The target was a Mn-dependent transcriptional regulator from Synergistales, or possibly one domain of it, with this sequence: MSGLTPRKEDYLKTIFKLSERNKAVRIKDIAQVMGVRAPTVVGIIAMLKEDGYVNQEPYGYLELTDMGREKAKALIQREQLINRFFEYVLELPSKEAKENACAIEHYISPSCLDRFVAFIEFLHTCPYDKPKFLEHFRQFVSTGNGSACVTCCSCDMYKKDEGSN

The starting design was a 68-residue helical minibinder: NELRSFQQTVVLQLFEFRDAPDLVRKLLAIYREARRRVRADPESEAAIVAEFRPRADKAVAEYRAANQ

The two are predicted to dock like this:
Amino acid sequence: MSGLTPRKEDYLKTIFKLSERNKAVRIKDIAQVMGVRAPTVVGIIAMLKEDGYVNQEPYGYLELTDMGREKAKALIQREQLINRFFEYVLELPSKEAKENACAIEHYISPSCLDRFVAFIEFLHTCPYDKPKFLEHFRQFVSTGNGSACVTCCSCDMYKKDEGSN
Amino acid sequence: NELRSFQQTVVLQLFEFRDAPDLVRKLLAIYREARRRVRADPESEAAIVAEFRPRADKAVAEYRAANQ
């Protein structure tokens, strides 16, 4: 199927992030970031090489293949989307938002992610400078009172910015 | 899928530029026009998205230049 376990996904993202910092990526660098010992990293790298995501240079430096680079970028973007949703839509503290994003990102199906993205876009369909729905949601969270949305006609369901999209 | 990836990029930009409503509105308009074009001609999706991504990049660059 996808061929990547959550652990492989985390390693692939780590290799990408390290490679963006212009340094040759070595087993020890990955081990330090992942908080594991080198033999563990060697085993995961061997699997990523088998999957076609990573190449290992003669000196032991690691390099992402084009397929590996594209996959890593997509995984990082998925993580960022979920993290931003938790942080800015649900208003979780930054640390908690990141922890929860990391905990669940591997298990979100592509279609579920599409719905996260569509929902965020939908929230910005509101014709106001700021999505009033989010303001009312935040008020609801703080007071338990949902009547702000009912008494406010800010979200007019028939009104689209320039008409149909 | 190019349109899907473009939508994800734009949504992340909505978060980044949430305090700039004019830019947010412009970015959404750019993405939605690309989506409309792709719906009308799905086989040209990659070419259409390639036409619109630079417009989004330019909008962001112009905003950043104006707000230094």
């Amino acid at each position: 199927m996808s061929g990547l376990t959550p652990r492989k996904e985390d390693y692939l993202k780590t290799i990408f992030k390290l490679s963006e910092r212009n340094k040759a990526v070595r087993i020890k660098d990955i081990a330090q970031v992942m908080g594991v010992r080198a033999p563990t990293v060697v085993g995961i790298i061997a699997m990523l090489k088998e999957d076609g995501y990573v190449n290992q240079e003669p000196y032991g430096y690691l390099e992402l293949t084009d397929m590996g680079r594209e996959k890593a970028k997509a995984l990082i973007q998925r993580e960022q989307l979920i993290n931003r949703f938790f942080e800015y839509v649900l208003e979780l503290p930054s640390k908690e938002a990141k922890e929860n994003a990391c905990a669940i990102e591997h298990y979100i199906s592509p279609s579920c992610l599409d719905r996260f993205v569509a929902f965020i876009e939908f929230l910005h369909t509101c014709p106001y400078d700021k999505p009033k729905f989010l303001e009312h949601f935040r008020q609801f969270v703080s007071t338990g009172n949902g009547s702000a949305c009912v008494t406010c006609c800010s979200c007019d369901m028939y009104k689209k910015d320039e008409g149909s999209n | 899928n190019e349109l899907r990836s473009f939508q994800q990029t734009v949504v992340l930009q909505l978060f980044e530029f949430r305090d700039a409503p004019d830019l947010v509105r412009k970015l959404l308009a750019i993405y939605r026009e690309a989506r409309r074009r792709v719906r009308a001609d799905p086989e040209s999706e990659a070419a259409i998205v390639a036409e619109f991504r630079p417009r989004a990049d330019k909008a962001v660059a112009e905003y950043r230049a104006a707000n230094q």

The site was mostly helical. The binder's first helix lay across a hydrophobic patch formed by the target's L81, Y88, V89, V117 and I120, with the polar Q77, Q80, R84 and D114 around it. The second helix faced the target's E121, H124 and T125, and reached D129 in a loop. Throughout, residues numbered above 68 are the target's, and the rest are the binder's.

All structures and binding outcomes were predicted by a computational model, not measured in an experiment. In each round, a script made its swaps in the running best, which at first was the starting design.

Round one was L12->V/L28->V. The binder's L12 had rested against the target's Q77, Q80 and L81, and L28 against H124. The variant was expected to be a much weaker binder and was dropped. It could not be placed reliably on the target. Valine is shorter than leucine and less at home in a helix, so packing may have suffered at either position.

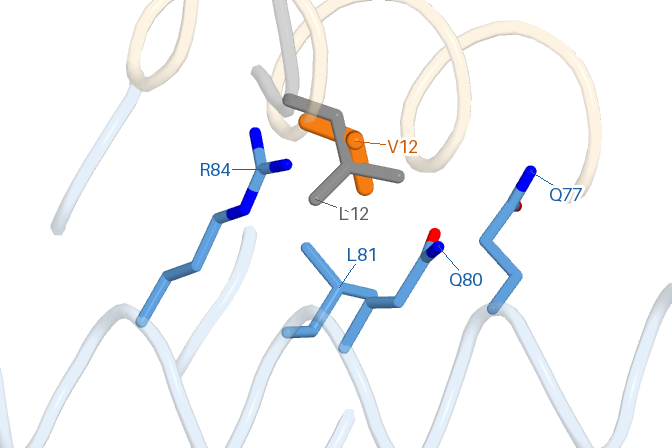
L12->V beside target Q77, Q80, L81 and R84, with the old side chain in gray, the new one in orange and the target's residues in blue. In every panel, a dashed line is a polar contact in that particular model; some don't hold up in repeat predictions, and the text doesn't count them.

Round two tried L14->W/P21->R. L14, on the first helix, had touched the target's H124, while P21, early in the second, had touched D129. The pair was predicted to weaken binding and was not kept. No dependable binding mode emerged. Tryptophan may have been too bulky beside H124, although its effect could not be separated from that of replacing the proline.

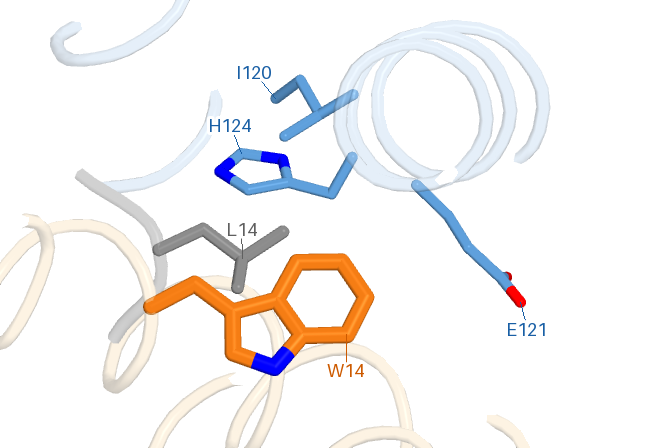
L14->W near target I120, E121 and H124.

Round three made a single swap, V11->I, where the valine had sat among the target's L81, V117 and I120. Predicted binding was essentially unchanged, and valine stayed. Isoleucine held the same partners and also reached E121, while the binder's R4 lost a hydrogen bond to the backbone of P110. Extra hydrophobic bulk here apparently brought no net benefit.

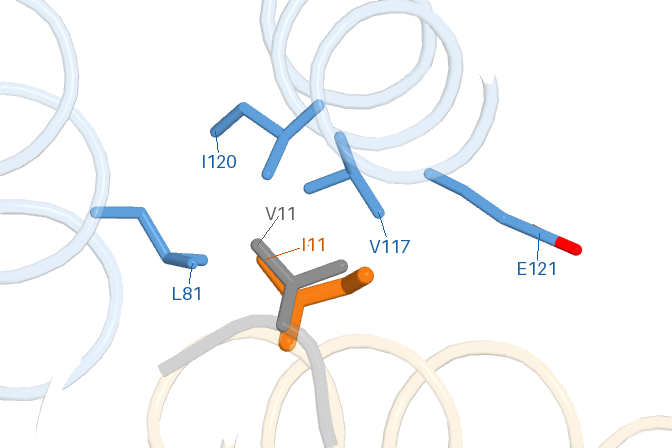
V11->I among target L81, V117, I120 and E121.

In round four came R18->I/R25->G. R18, in the loop after the first helix, had leaned on the target's Y88, and R25 had formed a salt bridge with D129. This variant underperformed in silico and was set aside. Its position on the target was uncertain. Glycine cannot form that bridge and may also have loosened the second helix, but either swap could have been responsible.

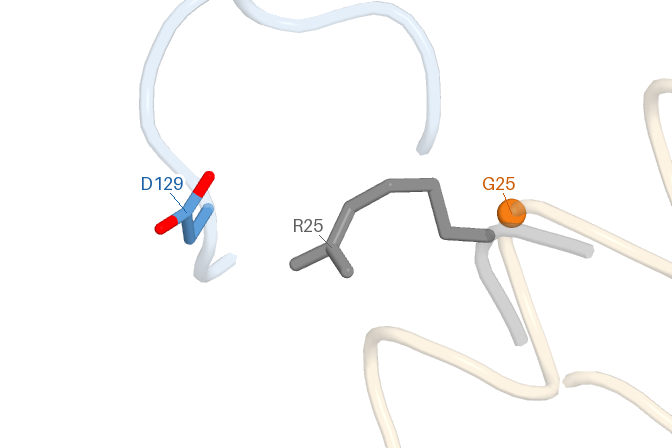
R25->G next to target D129.

Round five combined T9->Q/Y31->M. T9 had only grazed the target's Q77, whereas Y31 had packed against E121. The result was expected to be a stronger binder and became the running best. Q9 still only grazed Q77, and M31 still lay against E121. Elsewhere, the backbone of S5 gained a hydrogen bond to Q77, and V24 met H124. R4 lost its hydrogen bond to P110 and its packing against D114, and Q7 came away from V117. The binder may have settled into a better fit, though neither swap could be credited alone.

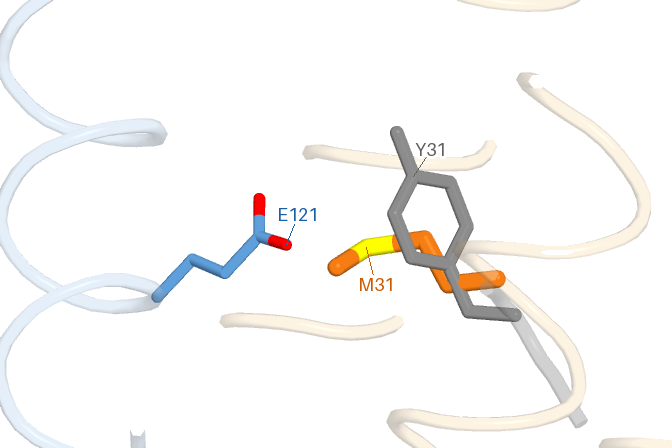
Y31->M next to target E121.

Round six moved to the third helix with K58->R, where the lysine had no lasting contact with the target. The swap was predicted to be neutral and was not retained. Arginine found no steady partner either, as seemed natural for an exchange of like charges away from the interface.

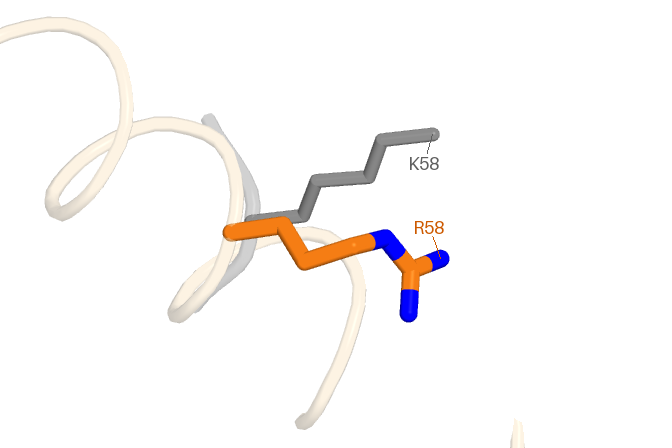
K58->R, with no target residue near enough to draw.

Round seven tested R4->A/K26->E. R4 had made a salt bridge with the target's D114, and K26 had no regular partner on the target. The variant performed about equally in silico, so the running best stood. A4 merely brushed D114, and E26 stayed out of the interface. The bridge was probably worth little, as is common for charge pairs exposed to water.

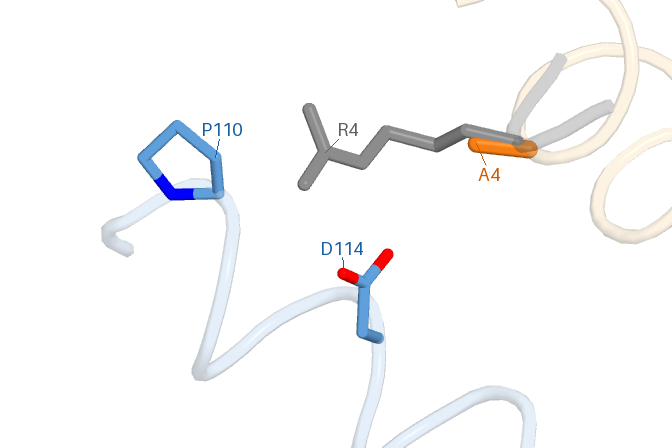
R4->A near target P110 and D114.

Round eight was F15->M. The phenylalanine had lain against the target's R84, Y88, V89 and I120. This swap was predicted to strengthen binding and was carried forward. Methionine kept R84, Y88 and I120 but gave up V89, and the binder's L12 now reached R84 as well. A flexible hydrophobic chain may have followed this surface better than a rigid ring, allowing the neighboring turn of helix to pack more fully.

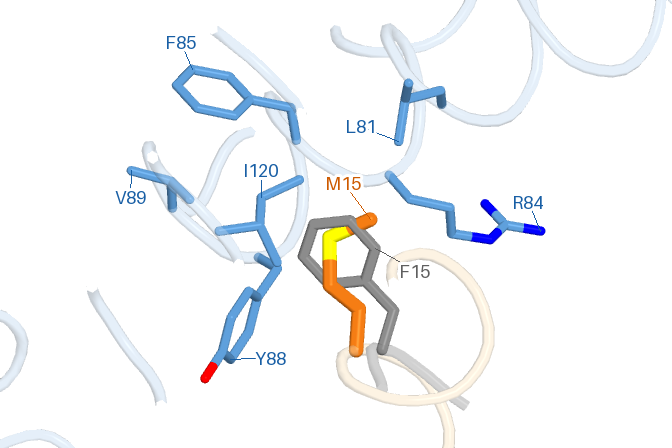
F15->M among target L81, R84, F85, Y88, V89 and I120.

Round nine took K26->E by itself, at a second-helix position with no stable target contact. It was expected neither to help nor to hurt, and lysine remained. Glutamate did not engage the target either, which presumably explained why even a reversal of charge was tolerated.

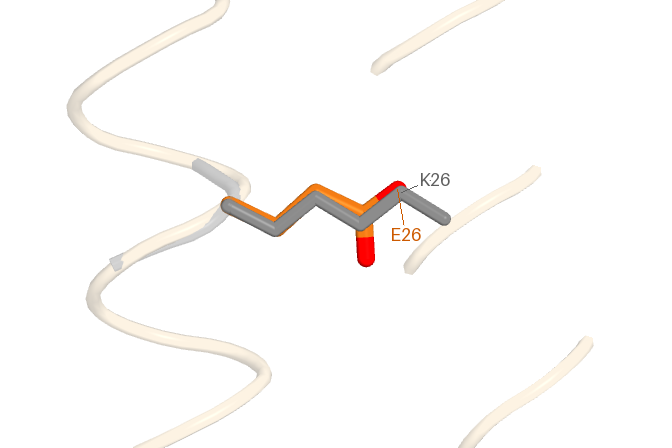
K26->E, with no target residue close enough to show.

Round ten introduced R32->Y. The arginine had packed against the target's E121, formed a salt bridge with it, and hydrogen-bonded to T125. The swap was predicted to weaken binding sharply and was rejected. Tyrosine made only glancing contact with E121 and T125. The likely cost was the loss of a long, positively charged side chain that could serve both the acid and the nearby threonine.

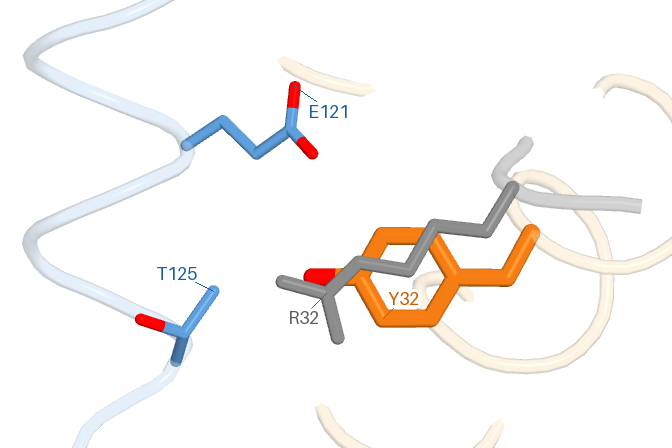
R32->Y facing target E121 and T125.

One helical turn away, round eleven made L28->Y, replacing a leucine that had rested on the target's H124. The variant underperformed badly in silico, and leucine was retained. There was no trustworthy arrangement of the complex to inspect. The larger ring and its hydroxyl may simply not have fitted where the leucine had.

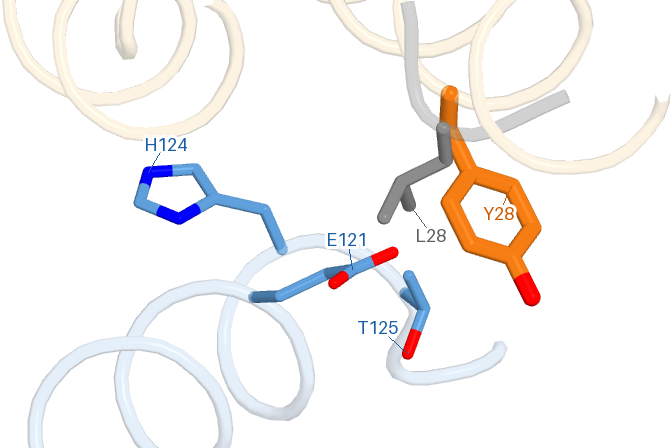
L28->Y near target E121, H124 and T125.

Round twelve was S5->L, near the start of the first helix. Serine's link to the target had been a hydrogen bond from its own backbone to Q77. The swap was expected to help, and it joined the running best. Leucine preserved that bond and added packing against the target's A74, while the binder's Q8 picked up L113. The gain plausibly came from covering a small hydrophobic surface beyond serine's reach, perhaps aided by leucine's preference for helices.

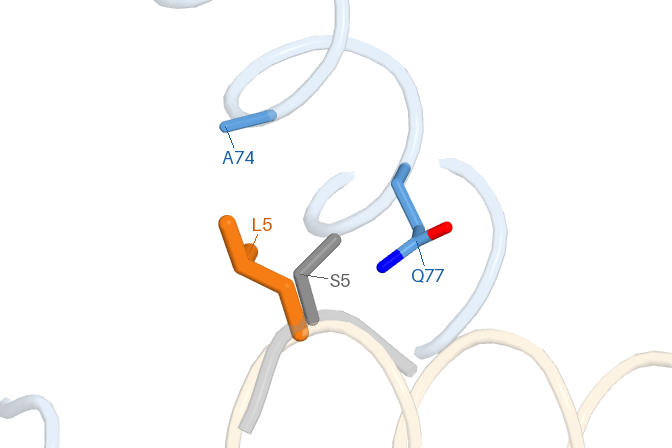
S5->L beside target A74 and Q77.

Round thirteen paired Q9->H/R32->L. Q9 had skimmed the target's Q77, and R32 had held E121 and T125. This was expected to be a far weaker binder and was discarded. H9 remained just as peripheral, but L32 had no lasting target contact. Given round ten, removal of the arginine seemed the likelier cause.

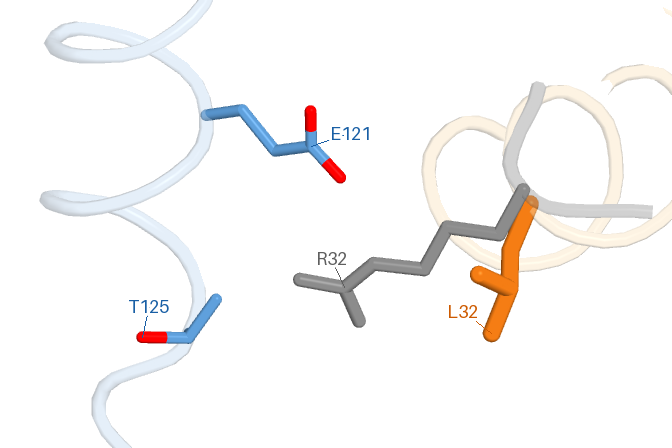
R32->L near target E121 and T125.

Round fourteen brought L14->Y/R32->E, changing the leucine against the target's H124 and the arginine against E121 and T125. Together they were expected to hurt a great deal, and neither was kept. Y14 still touched H124, whereas E32 had no steady partner and was probably repelled by E121. Contacts along the first helix shifted too: R4 and Q7 regained some, but L5 lost A74 and Q77, and Q8 no longer packed against Q77.

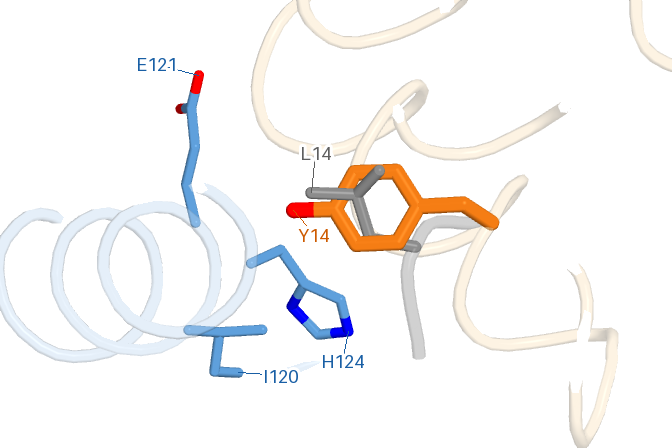
L14->Y beside target I120, E121 and H124.

Round fifteen, R4->V/R32->M, replaced the arginines bridging to the target's D114 and E121. It was predicted to weaken binding greatly, leaving the running best unchanged. V4 scarcely reached D114, M32 made no consistent contact, and the first helix again traded contacts, with L5 leaving A74. Since losing R4 had been tolerated in round seven, suspicion fell on position 32, where methionine offered length and flexibility but no charge.

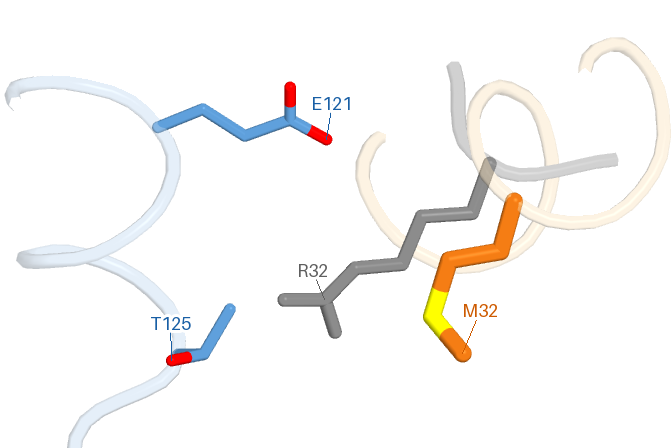
R32->M near target E121 and T125.

Round sixteen tried Q9->N/L12->W. Q9 had been at the fringe of the target's Q77, while L12 had nestled among Q77, Q80, L81 and R84. The variant underperformed by a wide margin in silico and was dropped. N9 stayed at the fringe. W12 lost Q77 but hydrogen-bonded to the backbone of Q80, and M15 gained F85. These contacts did not account for so large a drop, though the bulky ring may have strained the fit.

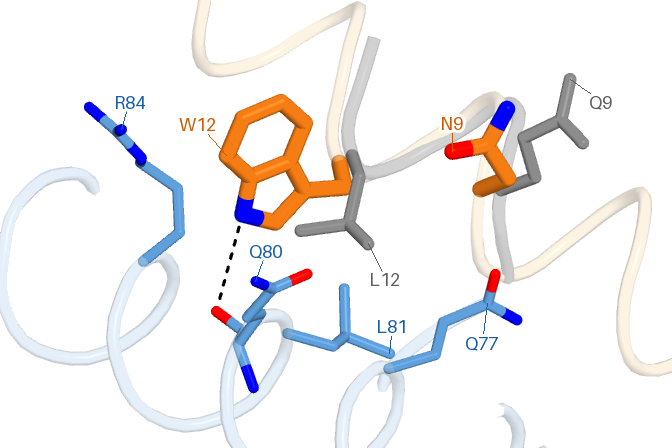
Q9->N/L12->W with target Q77, Q80, L81 and R84.

Round seventeen made E16->W/P21->K. E16 had lacked a steady target contact, and P21 had rested against D129. The design was expected to be a much weaker binder and was not adopted. W16 did pack against R84, and K21 formed a salt bridge with D129, but the bridges from the binder's D19 to K130 and from R25 to D129 disappeared. That exchange offered no clear explanation. The proline might have helped shape the start of the second helix, but no swap tested it alone.

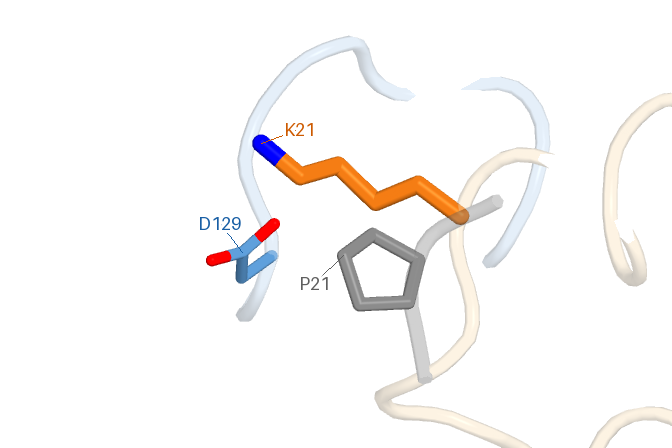
P21->K next to target D129.

Round eighteen was V11->A/R18->G. By then V11 lay against the target's V117 and I120, and R18 against Y88. The pair was predicted to strengthen binding and became the running best. A11 kept the valine's partners, while G18 only brushed Y88, H124 and D129. L14 gained packing against I120, and new hydrogen bonds ran from the backbones of L14 and M15 to H124 and R84, respectively. A smaller side chain, a freer loop, or both may have let the helix sit closer. The D19 and R25 salt bridges vanished here too, suggesting that their loss alone had not caused the previous round's drop.

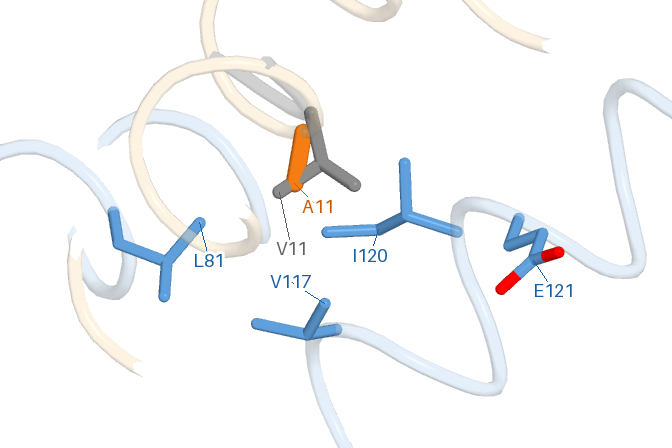
V11->A among target L81, V117, I120 and E121.

Round nineteen tested Q8->E/L12->D. Q8 had hydrogen-bonded to the target's Q77 and packed against Q77, L81 and V117, and L12 had touched Q77, Q80, L81 and R84. The swaps were expected to hurt severely and were rejected. The model found no convincing placement for this variant. Burying acidic groups near L81 would probably have been costly, since they must shed water to lie on a hydrophobic surface.

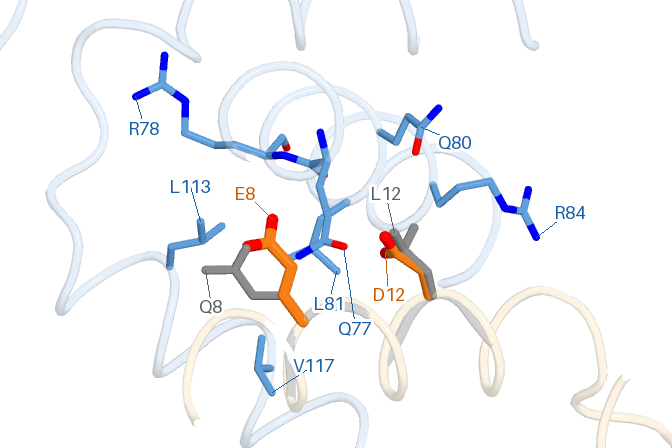
Q8->E/L12->D laid onto the earlier design's pose, with target residues including Q77, Q80, L81, R84 and V117.

The best design overall was therefore the one from round eighteen, carrying S5->L/T9->Q/V11->A/F15->M/R18->G/Y31->M. It was expected to be a far stronger binder than the start, and its interface was modelled with confidence.

Its sequence was: NELRLFQQQVALQLMEFGDAPDLVRKLLAIMREARRRVRADPESEAAIVAEFRPRADKAVAEYRAANQ

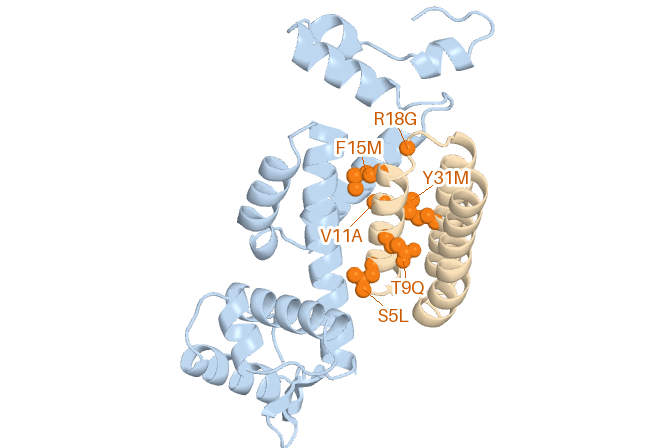
The whole final complex, with the target in pale blue, the binder in pale orange and the side chains that differ from the start as orange spheres.

So what did this target want from a binder? On the first helix, the predictions favored hydrophobic side chains of modest size: leucine at 5 against the target's A74, leucine at 12 beside L81, and methionine at 15 against R84, Y88 and I120. The gains at 5 and 15 were each shown by a single swap. Q8 supplied a neutral hydrogen-bonding partner for Q77, and L14 covered I120 and H124. Alanine at 11 and glycine at 18 were favored as a pair, as were glutamine at 9 and methionine at 31.

On the second helix, the clearest predicted preference was for arginine at 32, engaging the target's E121 and T125, with R35 also bridging to E121. Every variant lacking R32 fared far worse. Nearby, the model favored keeping leucine at 28, which lay against H124 along with V24.

The predictions argued against replacing R32 or putting tyrosine at 28. Less firmly, because the swaps came in pairs, they argued against large rings at 12, 14 or 16, valine at 12 or 28, acids at 8 or 12, and replacing P21. The changes tried at 26 and 58, and alanine at 4, made little predicted difference. What the model favored was a compact, largely hydrophobic face across L81, V117 and I120, with a well-placed positive charge at E121.